# Fitting a minibinder to the strand edge of a thioesterase

The surface in question is an exposed β-strand, flanked by a helix and several loops, on an acyl-CoA thioesterase from Natronomonas. A 71-residue minibinder covers it by pairing its first strand with the target's strand and laying its helix alongside. Every structure and binding outcome here is computed, not measured.

Target sequence: MTDYEHELVVGSLDTGKRHVDDAVFSTYVRRVRESFLRERVPTESFETYYRPAVRMEVDYHAELFAGDRVVGSVDVLSVGETSITTEVTLSTDEQRVATAKTVQVIVDPETEEPTPVPEDWRANLT

Starting binder: MPNPPDRKVFVAVTPIYDDDGDVKALRVSARASRNGNWRDIPPQIVEGPDYRPVTDAFVALFEAAAREAGR

The two are predicted to dock like this:
């Protein structure tokens, strides 16, 4: 469980006519998740390892509009042998907007294959 | 406040194995739901186990599924 929060403001370029396109939500989720990881794990290893998403489930609950203030919160659901599972919740002051569960695999850039989650990551995320 | 349609997106990467049991490709699949009605997005096959091209396919399929869910 974390108390991490990340604030975003929806820009006019993020909307088509009236509301944010559902595809753009993935950008907000990624910003929140990556900002969380950057803050919680050592900088050098954060920049060394790749962490592609290999599974993502998104539930959309409400629309976002330009100018909305959005707070993203992160829950670390599990840390596996080579993977990290997180849940990002995007909310406005009125309601939950979207929930996204993501599995990322840690990849060694030299081999380009899955590699164990670094021990200092595991310690900081659990 | 109004209740928008219930929309969901799912994307996943699964391995495809050769006869020796080694990973020869990665299958990226996606599907979208609008009010419980699921529709599949045509999958992409990425040759070899390289995760860089997988990321591009993953994003592309997520975006296609998200657009489908919003229709």
């Amino acid at each position: 469980m974390t108390d991490y929060e990340h604030e975003l403001v929806v820009g006019s370029l993020d909307t088509g006519k009236r509301h944010v396109d559902d595809a753009v939500f993935s950008t907000y989720v990624r910003r929140v998740r990556e900002s969380f990881l950057r803050e919680r794990v050592p900088t050098e290893s954060f920049e060394t390892y790749y962490r592609p998403a290999v599974r993502m489930e998104v539930d959309y609950h409400a629309e976002l509009f330009a100018g909305d203030r959005v707070v993203g919160s992160v829950d670390v659901l599990s840390v596996g042998e080579t993977s990290i599972t997180t849940e990002v919740t995007l909310s406005t002051d009125e309601q939950r907007v979207a929930t996204a569960k993501t599995v990322q695999v840690i990849v060694d850039p030299e081999t380009e294959e899955p590699t164990p989650v670094p021990e200092d990551w595991r310690a900081n995320l659990t | 406040m109004p209740n928008p349609p219930d929309r969901k997106v799912f994307v996943a990467v699964t391995p495809i194995y050769d006869d020796d049991g080694d990973v020869k490709a990665l299958r990226v699949s996606a599907r979208a739901s609008r009010n419980g009605n699921w529709r599949d997005i045509p999958p992409q096959i990425v040759e070899g186990p390289d995760y860089r091209p997988v990321t591009d396919a993953f994003v592309a399929l997520f975006e296609a599924a998200a657009r489908e869910a919003g229709r």

Each trial mutates the incumbent, the best design so far. Mutations always refer to the binder.

## 1. Arg7Tyr + Val11Tyr

Q: On the binder's strand, Arg7 forms salt bridges with target Asp22 and Glu63, and meets target Tyr60 through packing and a backbone hydrogen bond. Val11 pairs its backbone with target Met56. Is Arg7Tyr + Val11Tyr predicted to bind more strongly?

A: No, far more weakly. The variant has no reliable modelled placement. Losing the salt bridges could matter, as could crowding at position 11.

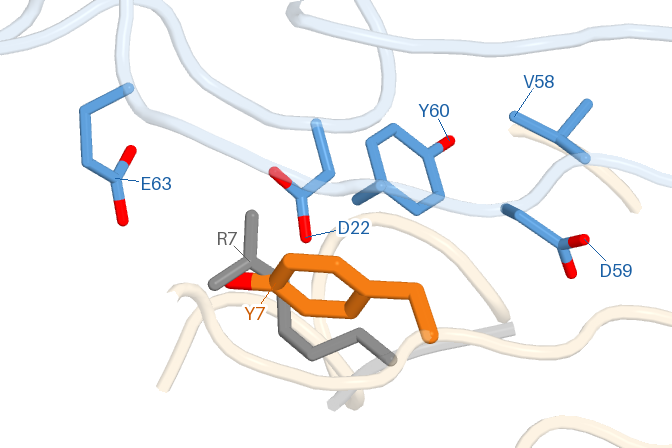
Arg7Tyr overlaid on the incumbent's pose, with the old side chain gray, the new one orange, and target residues including Asp22, Tyr60 and Glu63 blue. In every panel, a dashed line is a polar contact in that particular model; some don't hold up in repeat predictions, and the text doesn't count them.

## 2. Val11Trp

Q: Binder Val11 shares a backbone hydrogen bond with target Met56. Is Val11Trp alone predicted to be better, worse or a tie?

A: Much worse, with no clear binding position. Valine's branched side chain favors strands, and a bulky ring probably disturbs the pairing.

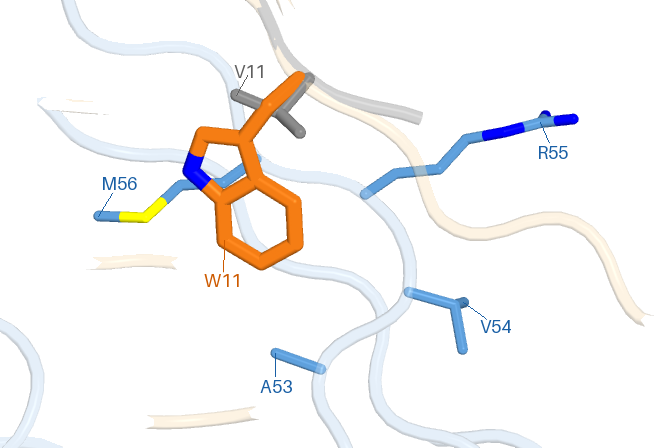
Val11Trp beside target Ala53, Val54, Arg55 and Met56.

## 3. Tyr51Val + Phe58Ala

Q: On the binder's helix, Tyr51 rests against target Val54, Val107 and Pro114, while Phe58 covers target Ala53 through Met56. Would predicted binding suffer with Tyr51Val + Phe58Ala?

A: Yes, severely, and no dependable complex emerges. Shrinking both aromatic side chains likely strips away nonpolar packing, though their shares of the loss are unknown.

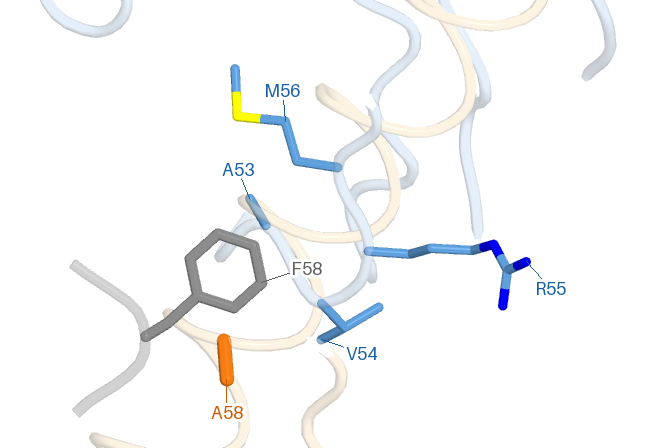
Phe58Ala overlaid on the incumbent's pose, near target Ala53 through Met56.

## 4. Val9Arg

Q: Binder Val9 pairs its backbone with target Val58 and leans on target Tyr60. Would Val9Arg strengthen the modelled grip?

A: No, it greatly weakens it, leaving the placement uncertain. A long, charged side chain seems a poor substitute for compact, nonpolar valine here.

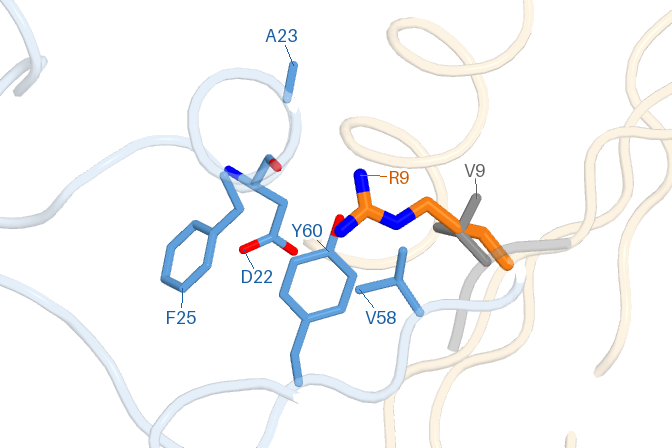
Val9Arg overlaid on the incumbent's pose, near target Asp22, Phe25, Val58 and Tyr60.

## 5. Lys8Phe + Tyr51Phe

Q: Binder Lys8 makes a salt bridge with target Asp59, and Tyr51 contacts target Val54, Val107 and Pro114. What is the computed verdict on Lys8Phe + Tyr51Phe?

A: Strongly detrimental. No new contacts can be trusted. One mutation removes a charge pair and the other a hydroxyl, and either could be responsible.

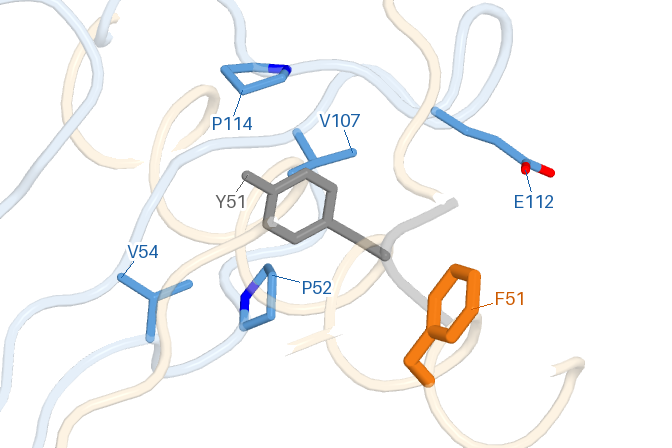
Tyr51Phe overlaid on the incumbent's pose, near target Val54, Val107 and Pro114.

## 6. Tyr51Phe + Glu63Pro

Q: Binder Tyr51 occupies that same nonpolar patch, and binder Glu63 lies against target Ala23. Does Tyr51Phe + Glu63Pro send predicted binding up, down or leave it flat?

A: Sharply down, without a convincing docked arrangement. Proline lacks the backbone NH a helix needs, making it a plausible culprit, but Tyr51Phe may also contribute.

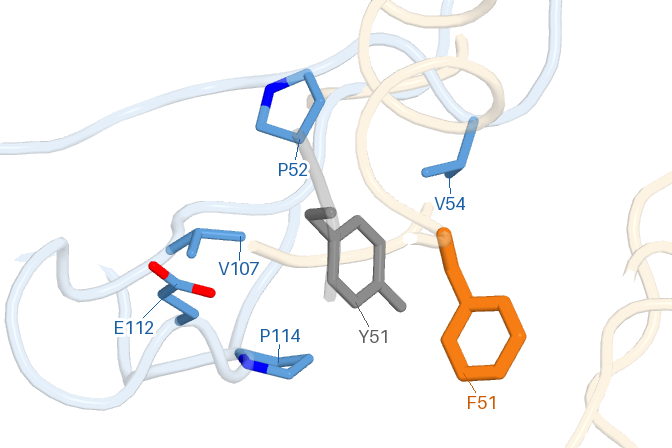
Tyr51Phe superimposed on the incumbent's pose, among target Pro52, Val54, Val107, Glu112 and Pro114.

## 7. Val9Asn

Q: Binder Val9 sits against target Tyr60 and bonds to the backbone of target Val58. Is Val9Asn expected to be a stronger binder?

A: No, a much weaker one, whose position is unresolved. Asparagine is near valine in size, so this site probably needs nonpolar character or strand preference as well as fit.

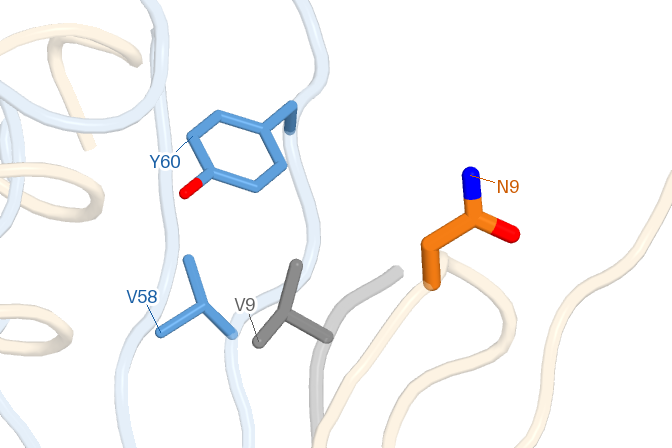
Val9Asn overlaid on the incumbent's pose, near target Val58 and Tyr60.

## 8. Arg7Val + Phe62Thr

Q: Binder Arg7 engages target Asp22, Tyr60 and Glu63, while Phe62 nestles among target Ala23, Ser26, Met56 and Val58. Is the prediction for Arg7Val + Phe62Thr better, worse or a tie?

A: Far worse, and the complex is ill defined. Valine cannot form salt bridges, and threonine is probably too small to span the target's helix and strand. The effects cannot be separated.

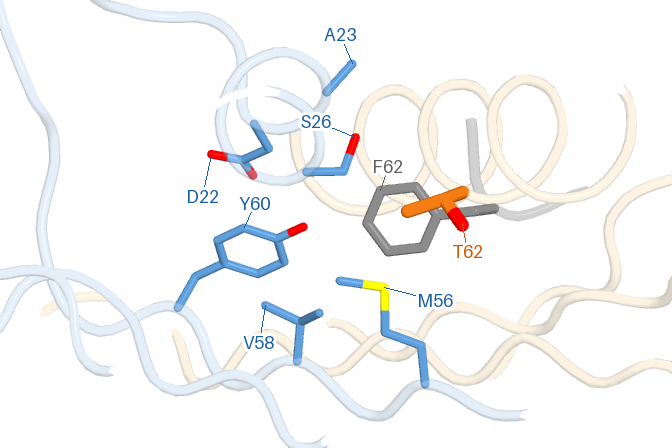
Phe62Thr beside target Ala23, Ser26, Met56 and Val58.

## 9. Ala12Glu + Ala66Lys

Q: Binder Ala12 grazes target Val54 and Arg55, and Ala66 fits against target Asp22 and Ala23. Would Ala12Glu + Ala66Lys hurt modelled binding?

A: Yes, badly, with no credible placement. Both new charges look complementary to nearby target residues, but the longer side chains may not fit.

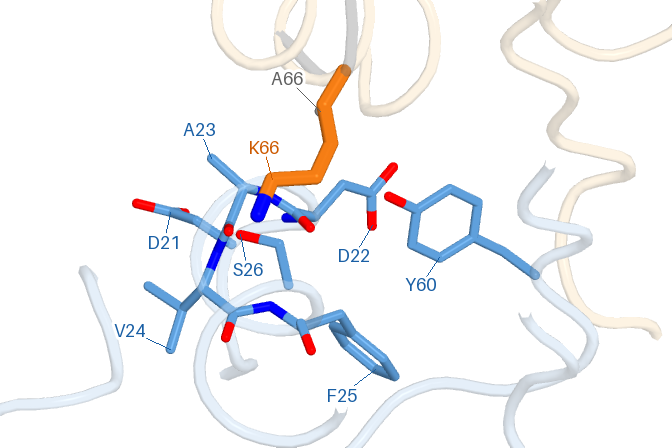
Ala66Lys overlaid on the incumbent's pose, near target Asp22, Ala23, Phe25 and Tyr60.

## 10. Ala69Arg

Q: Near the end of the binder's helix, Ala69 only brushes target Asp22. Would Ala69Arg tighten the predicted grip?

A: No, it loosens it greatly, and the binding position becomes uncertain. So faint an original contact does not explain the loss.

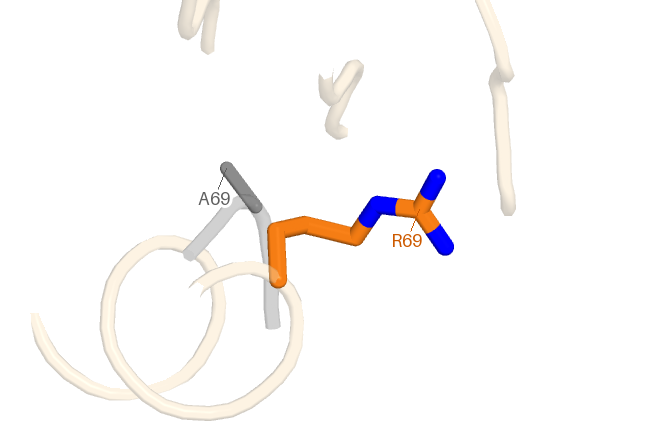
Ala69Arg overlaid on the incumbent's pose, with no target residue near enough to draw.

## 11. Arg7Glu + Phe58Trp

Q: Binder Arg7 contacts target Tyr60 and pairs with the charges of target Asp22 and Glu63. Phe58 lies along target Ala53 through Met56. What is the predicted verdict on Arg7Glu + Phe58Trp?

A: Highly detrimental, yielding no trustworthy structure of the complex. Glutamate may repel the acidic target residues, and tryptophan may crowd the strand.

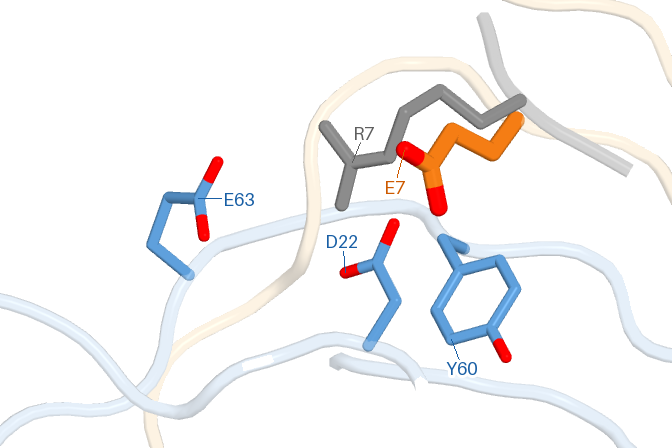
Arg7Glu overlaid on the incumbent's pose, near target Asp22, Tyr60 and Glu63.

## 12. Val54Met

Q: The binder's own Val54, on its helix, has no consistent contact with the target. With Val54Met, is computed binding up, down or flat?

A: Up, and this variant becomes the incumbent. The methionine lightly touches target Pro52, Ala53 and Val54. Its longer, flexible side chain probably reaches nonpolar surface that valine cannot.

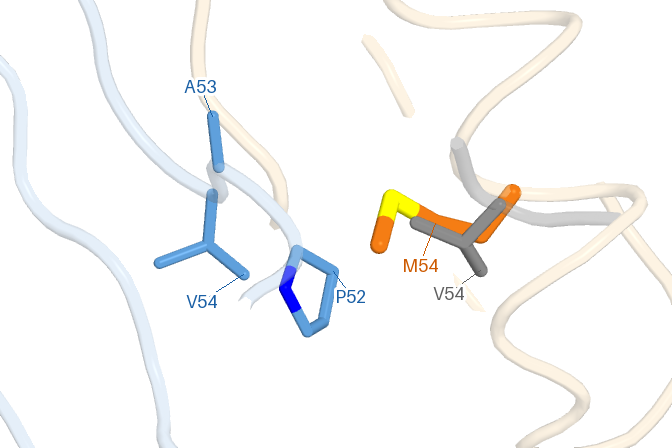
Val54Met beside target Pro52, Ala53 and Val54.

## 13. Tyr51Trp + Gly70Arg

Q: Binder Tyr51 now rests on target Pro52, Val107 and Pro114, while Gly70, at the helix end, skims target Asp22. Is Tyr51Trp + Gly70Arg predicted to be a stronger binder?

A: Yes, stronger, and both mutations join Val54Met in the incumbent. Trp51 lies against target Tyr50, Pro52 and Val107. Arg70 packs against target His19 and Asp22, hydrogen-bonds to that histidine, and forms salt bridges with target Asp22 and Glu63. Binder Ala66 loses its packing with target Ala23. A broader ring on the nonpolar patch and a positive charge at the acidic one could each help.

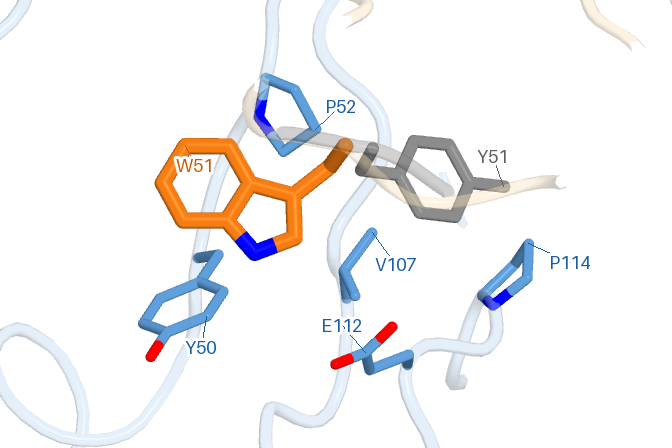
Tyr51Trp beside target Tyr50, Pro52, Val107 and Pro114.

## 14. Val9Tyr + Ala66His

Q: Binder Val9 meets target Val58 and Tyr60, and Ala66 abuts target Asp22. Is Val9Tyr + Ala66His modelled as better, worse or a tie?

A: Much worse, with no settled binding arrangement. Both mutations put rings where small side chains sit, so crowding is a reasonable guess.

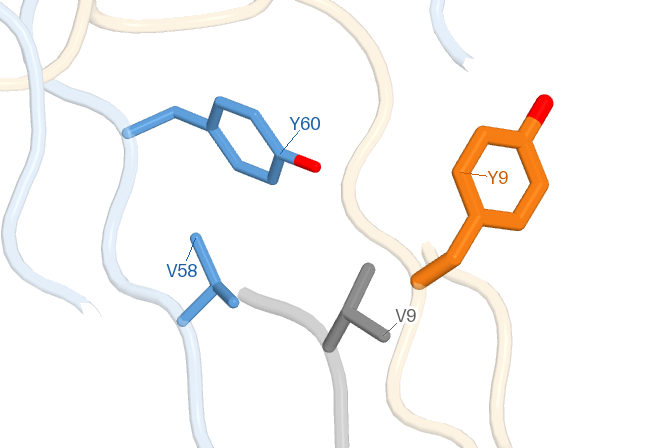
Val9Tyr overlaid on the incumbent's pose, near target Val58 and Tyr60.

## 15. Lys8Gln + Arg67His

Q: Binder Lys8 forms its salt bridge with target Asp59, while Arg67, on the helix, just reaches target Asp22. Would binding be expected to suffer with Lys8Gln + Arg67His?

A: Yes, greatly, and the binder cannot be placed reliably. Giving up positive charge near acidic target residues may be the cause, but neither mutation is tested alone.

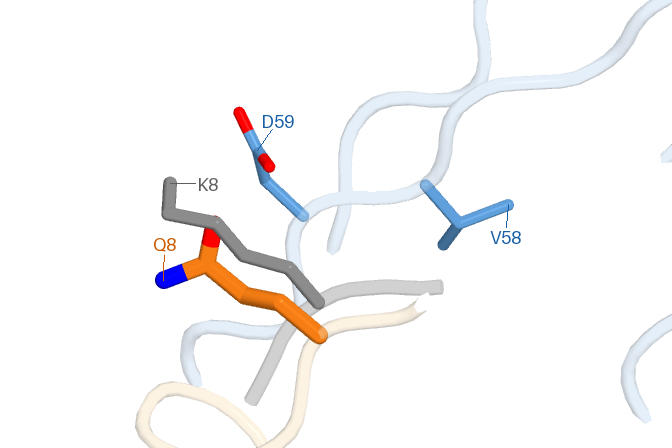
Lys8Gln overlaid on the incumbent's pose, near target Val58 and Asp59.

## 16. Gln44Ile

Q: Gln44, on the binder's fourth strand, makes no lasting target contact. Would Gln44Ile strengthen the computed grip?

A: No, it stays roughly where it was, and the incumbent stands. Isoleucine makes no regular contact either, suggesting that the position lies outside the interface.

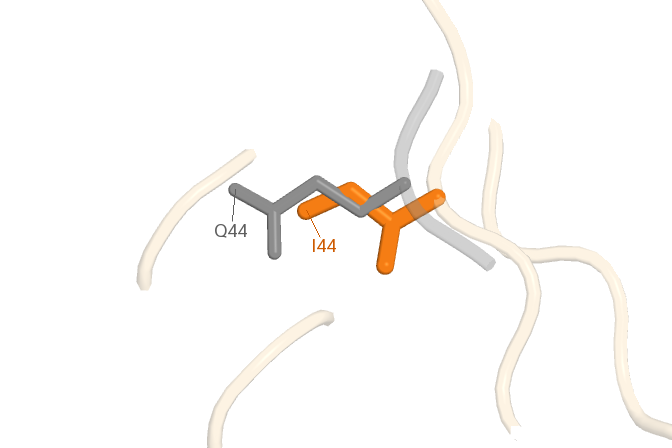
Gln44Ile, with no target residue near enough to draw.

## 17. Phe10Val + Val59Gln

Q: Binder Phe10 lies across target Arg55 and Glu57, while Val59, on the helix, has no persistent target partner. What is the predicted verdict on Phe10Val + Val59Gln?

A: Beneficial, so both are carried forward. Val10 keeps only the packing against target Glu57, and Gln59 gains a hydrogen bond to target Ser26. The improvement may come from that bond, valine's strand preference, or both.

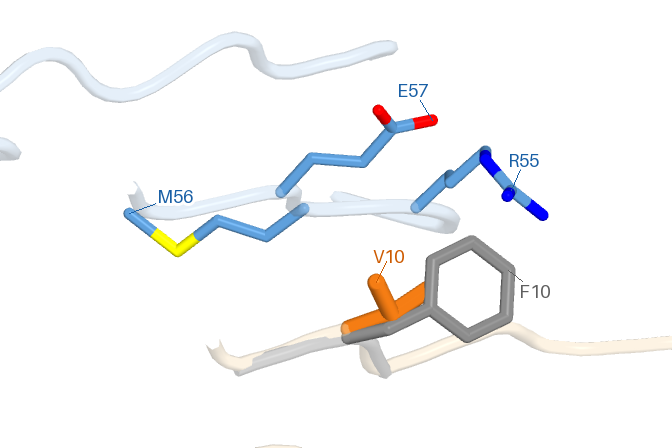
Phe10Val beside target Arg55, Met56 and Glu57.

## 18. Pro4Tyr + Ala66Arg

Q: Pro4, in a binder loop, lightly contacts target His61 and Ala62, and Ala66 sits against target Asp22. With Pro4Tyr + Ala66Arg, is predicted binding up, down or flat?

A: Down, so neither is kept. Tyr4 packs along target His61, Ala62 and Glu63, hydrogen-bonding to the last. Arg66 presses against target Asp22, Phe25 and Tyr60 and makes a salt bridge with the aspartate. These added contacts do not explain the decline, though burying bulky polar groups may cost more than it returns.

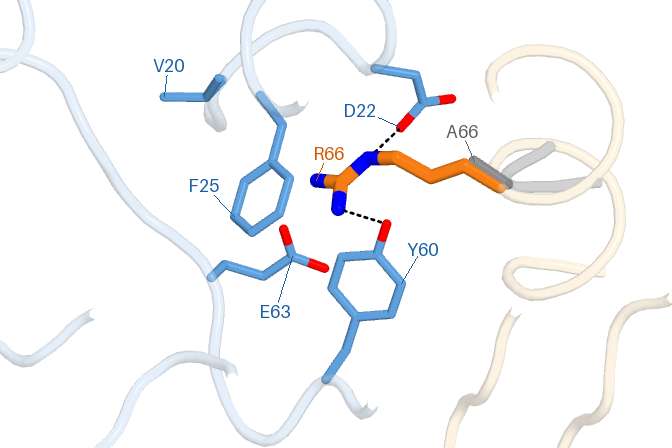
Ala66Arg beside target Asp22, Phe25 and Tyr60.

## What this target wants

The best design comes from trial 17 and carries Phe10Val + Tyr51Trp + Val54Met + Val59Gln + Gly70Arg. It is predicted to bind far better than the start, with a confidently modelled interface.

Final binder: MPNPPDRKVVVAVTPIYDDDGDVKALRVSARASRNGNWRDIPPQIVEGPDWRPMTDAFQALFEAAAREARR

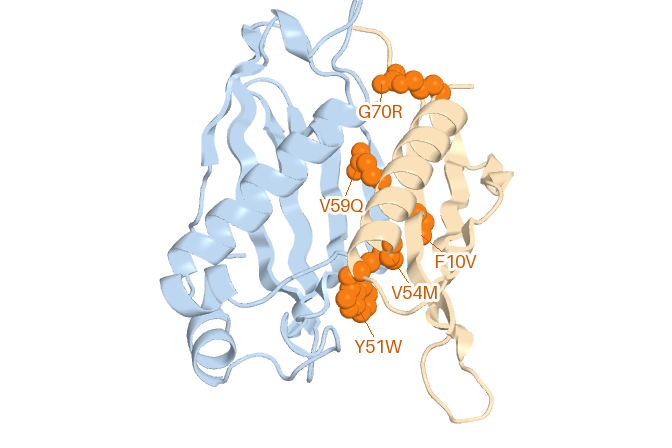
The final complex, with the target pale blue, the binder pale orange, and side chains that differ from the start as orange spheres.

The predictions favor a binder strand whose positions 7, 9, 11 and 13 pair with the backbones of target Tyr60, Val58, Met56 and Val54. Compact valines suit positions 9 and 11, where single mutations give the clearest evidence.

On the binder's helix, they favor generous nonpolar side chains: Trp51 against target Pro52, Val54, Val107 and Pro114, Met54 nearby, and Phe58 and Phe62 over the target's strand. Polar contacts complete the final model. Binder Trp51 hydrogen-bonds to the backbone of target Glu112, and Gln59 to target Ser26. Positive side chains meet acidic ones, with Arg7 at target Glu63, Lys8 at target Asp59, and Arg70 at target Asp22 and Glu63. Much of this rests on paired mutations, so individual contributions remain uncertain.

The predictions disfavor polar or charged replacements at binder position 9, large rings at 11 and arginine at 69. Paired trials also caution against shrinking the helix's aromatics, putting proline in that helix, removing the strand's positive charges, or enlarging Ala66, even when a larger side chain offers a new salt bridge.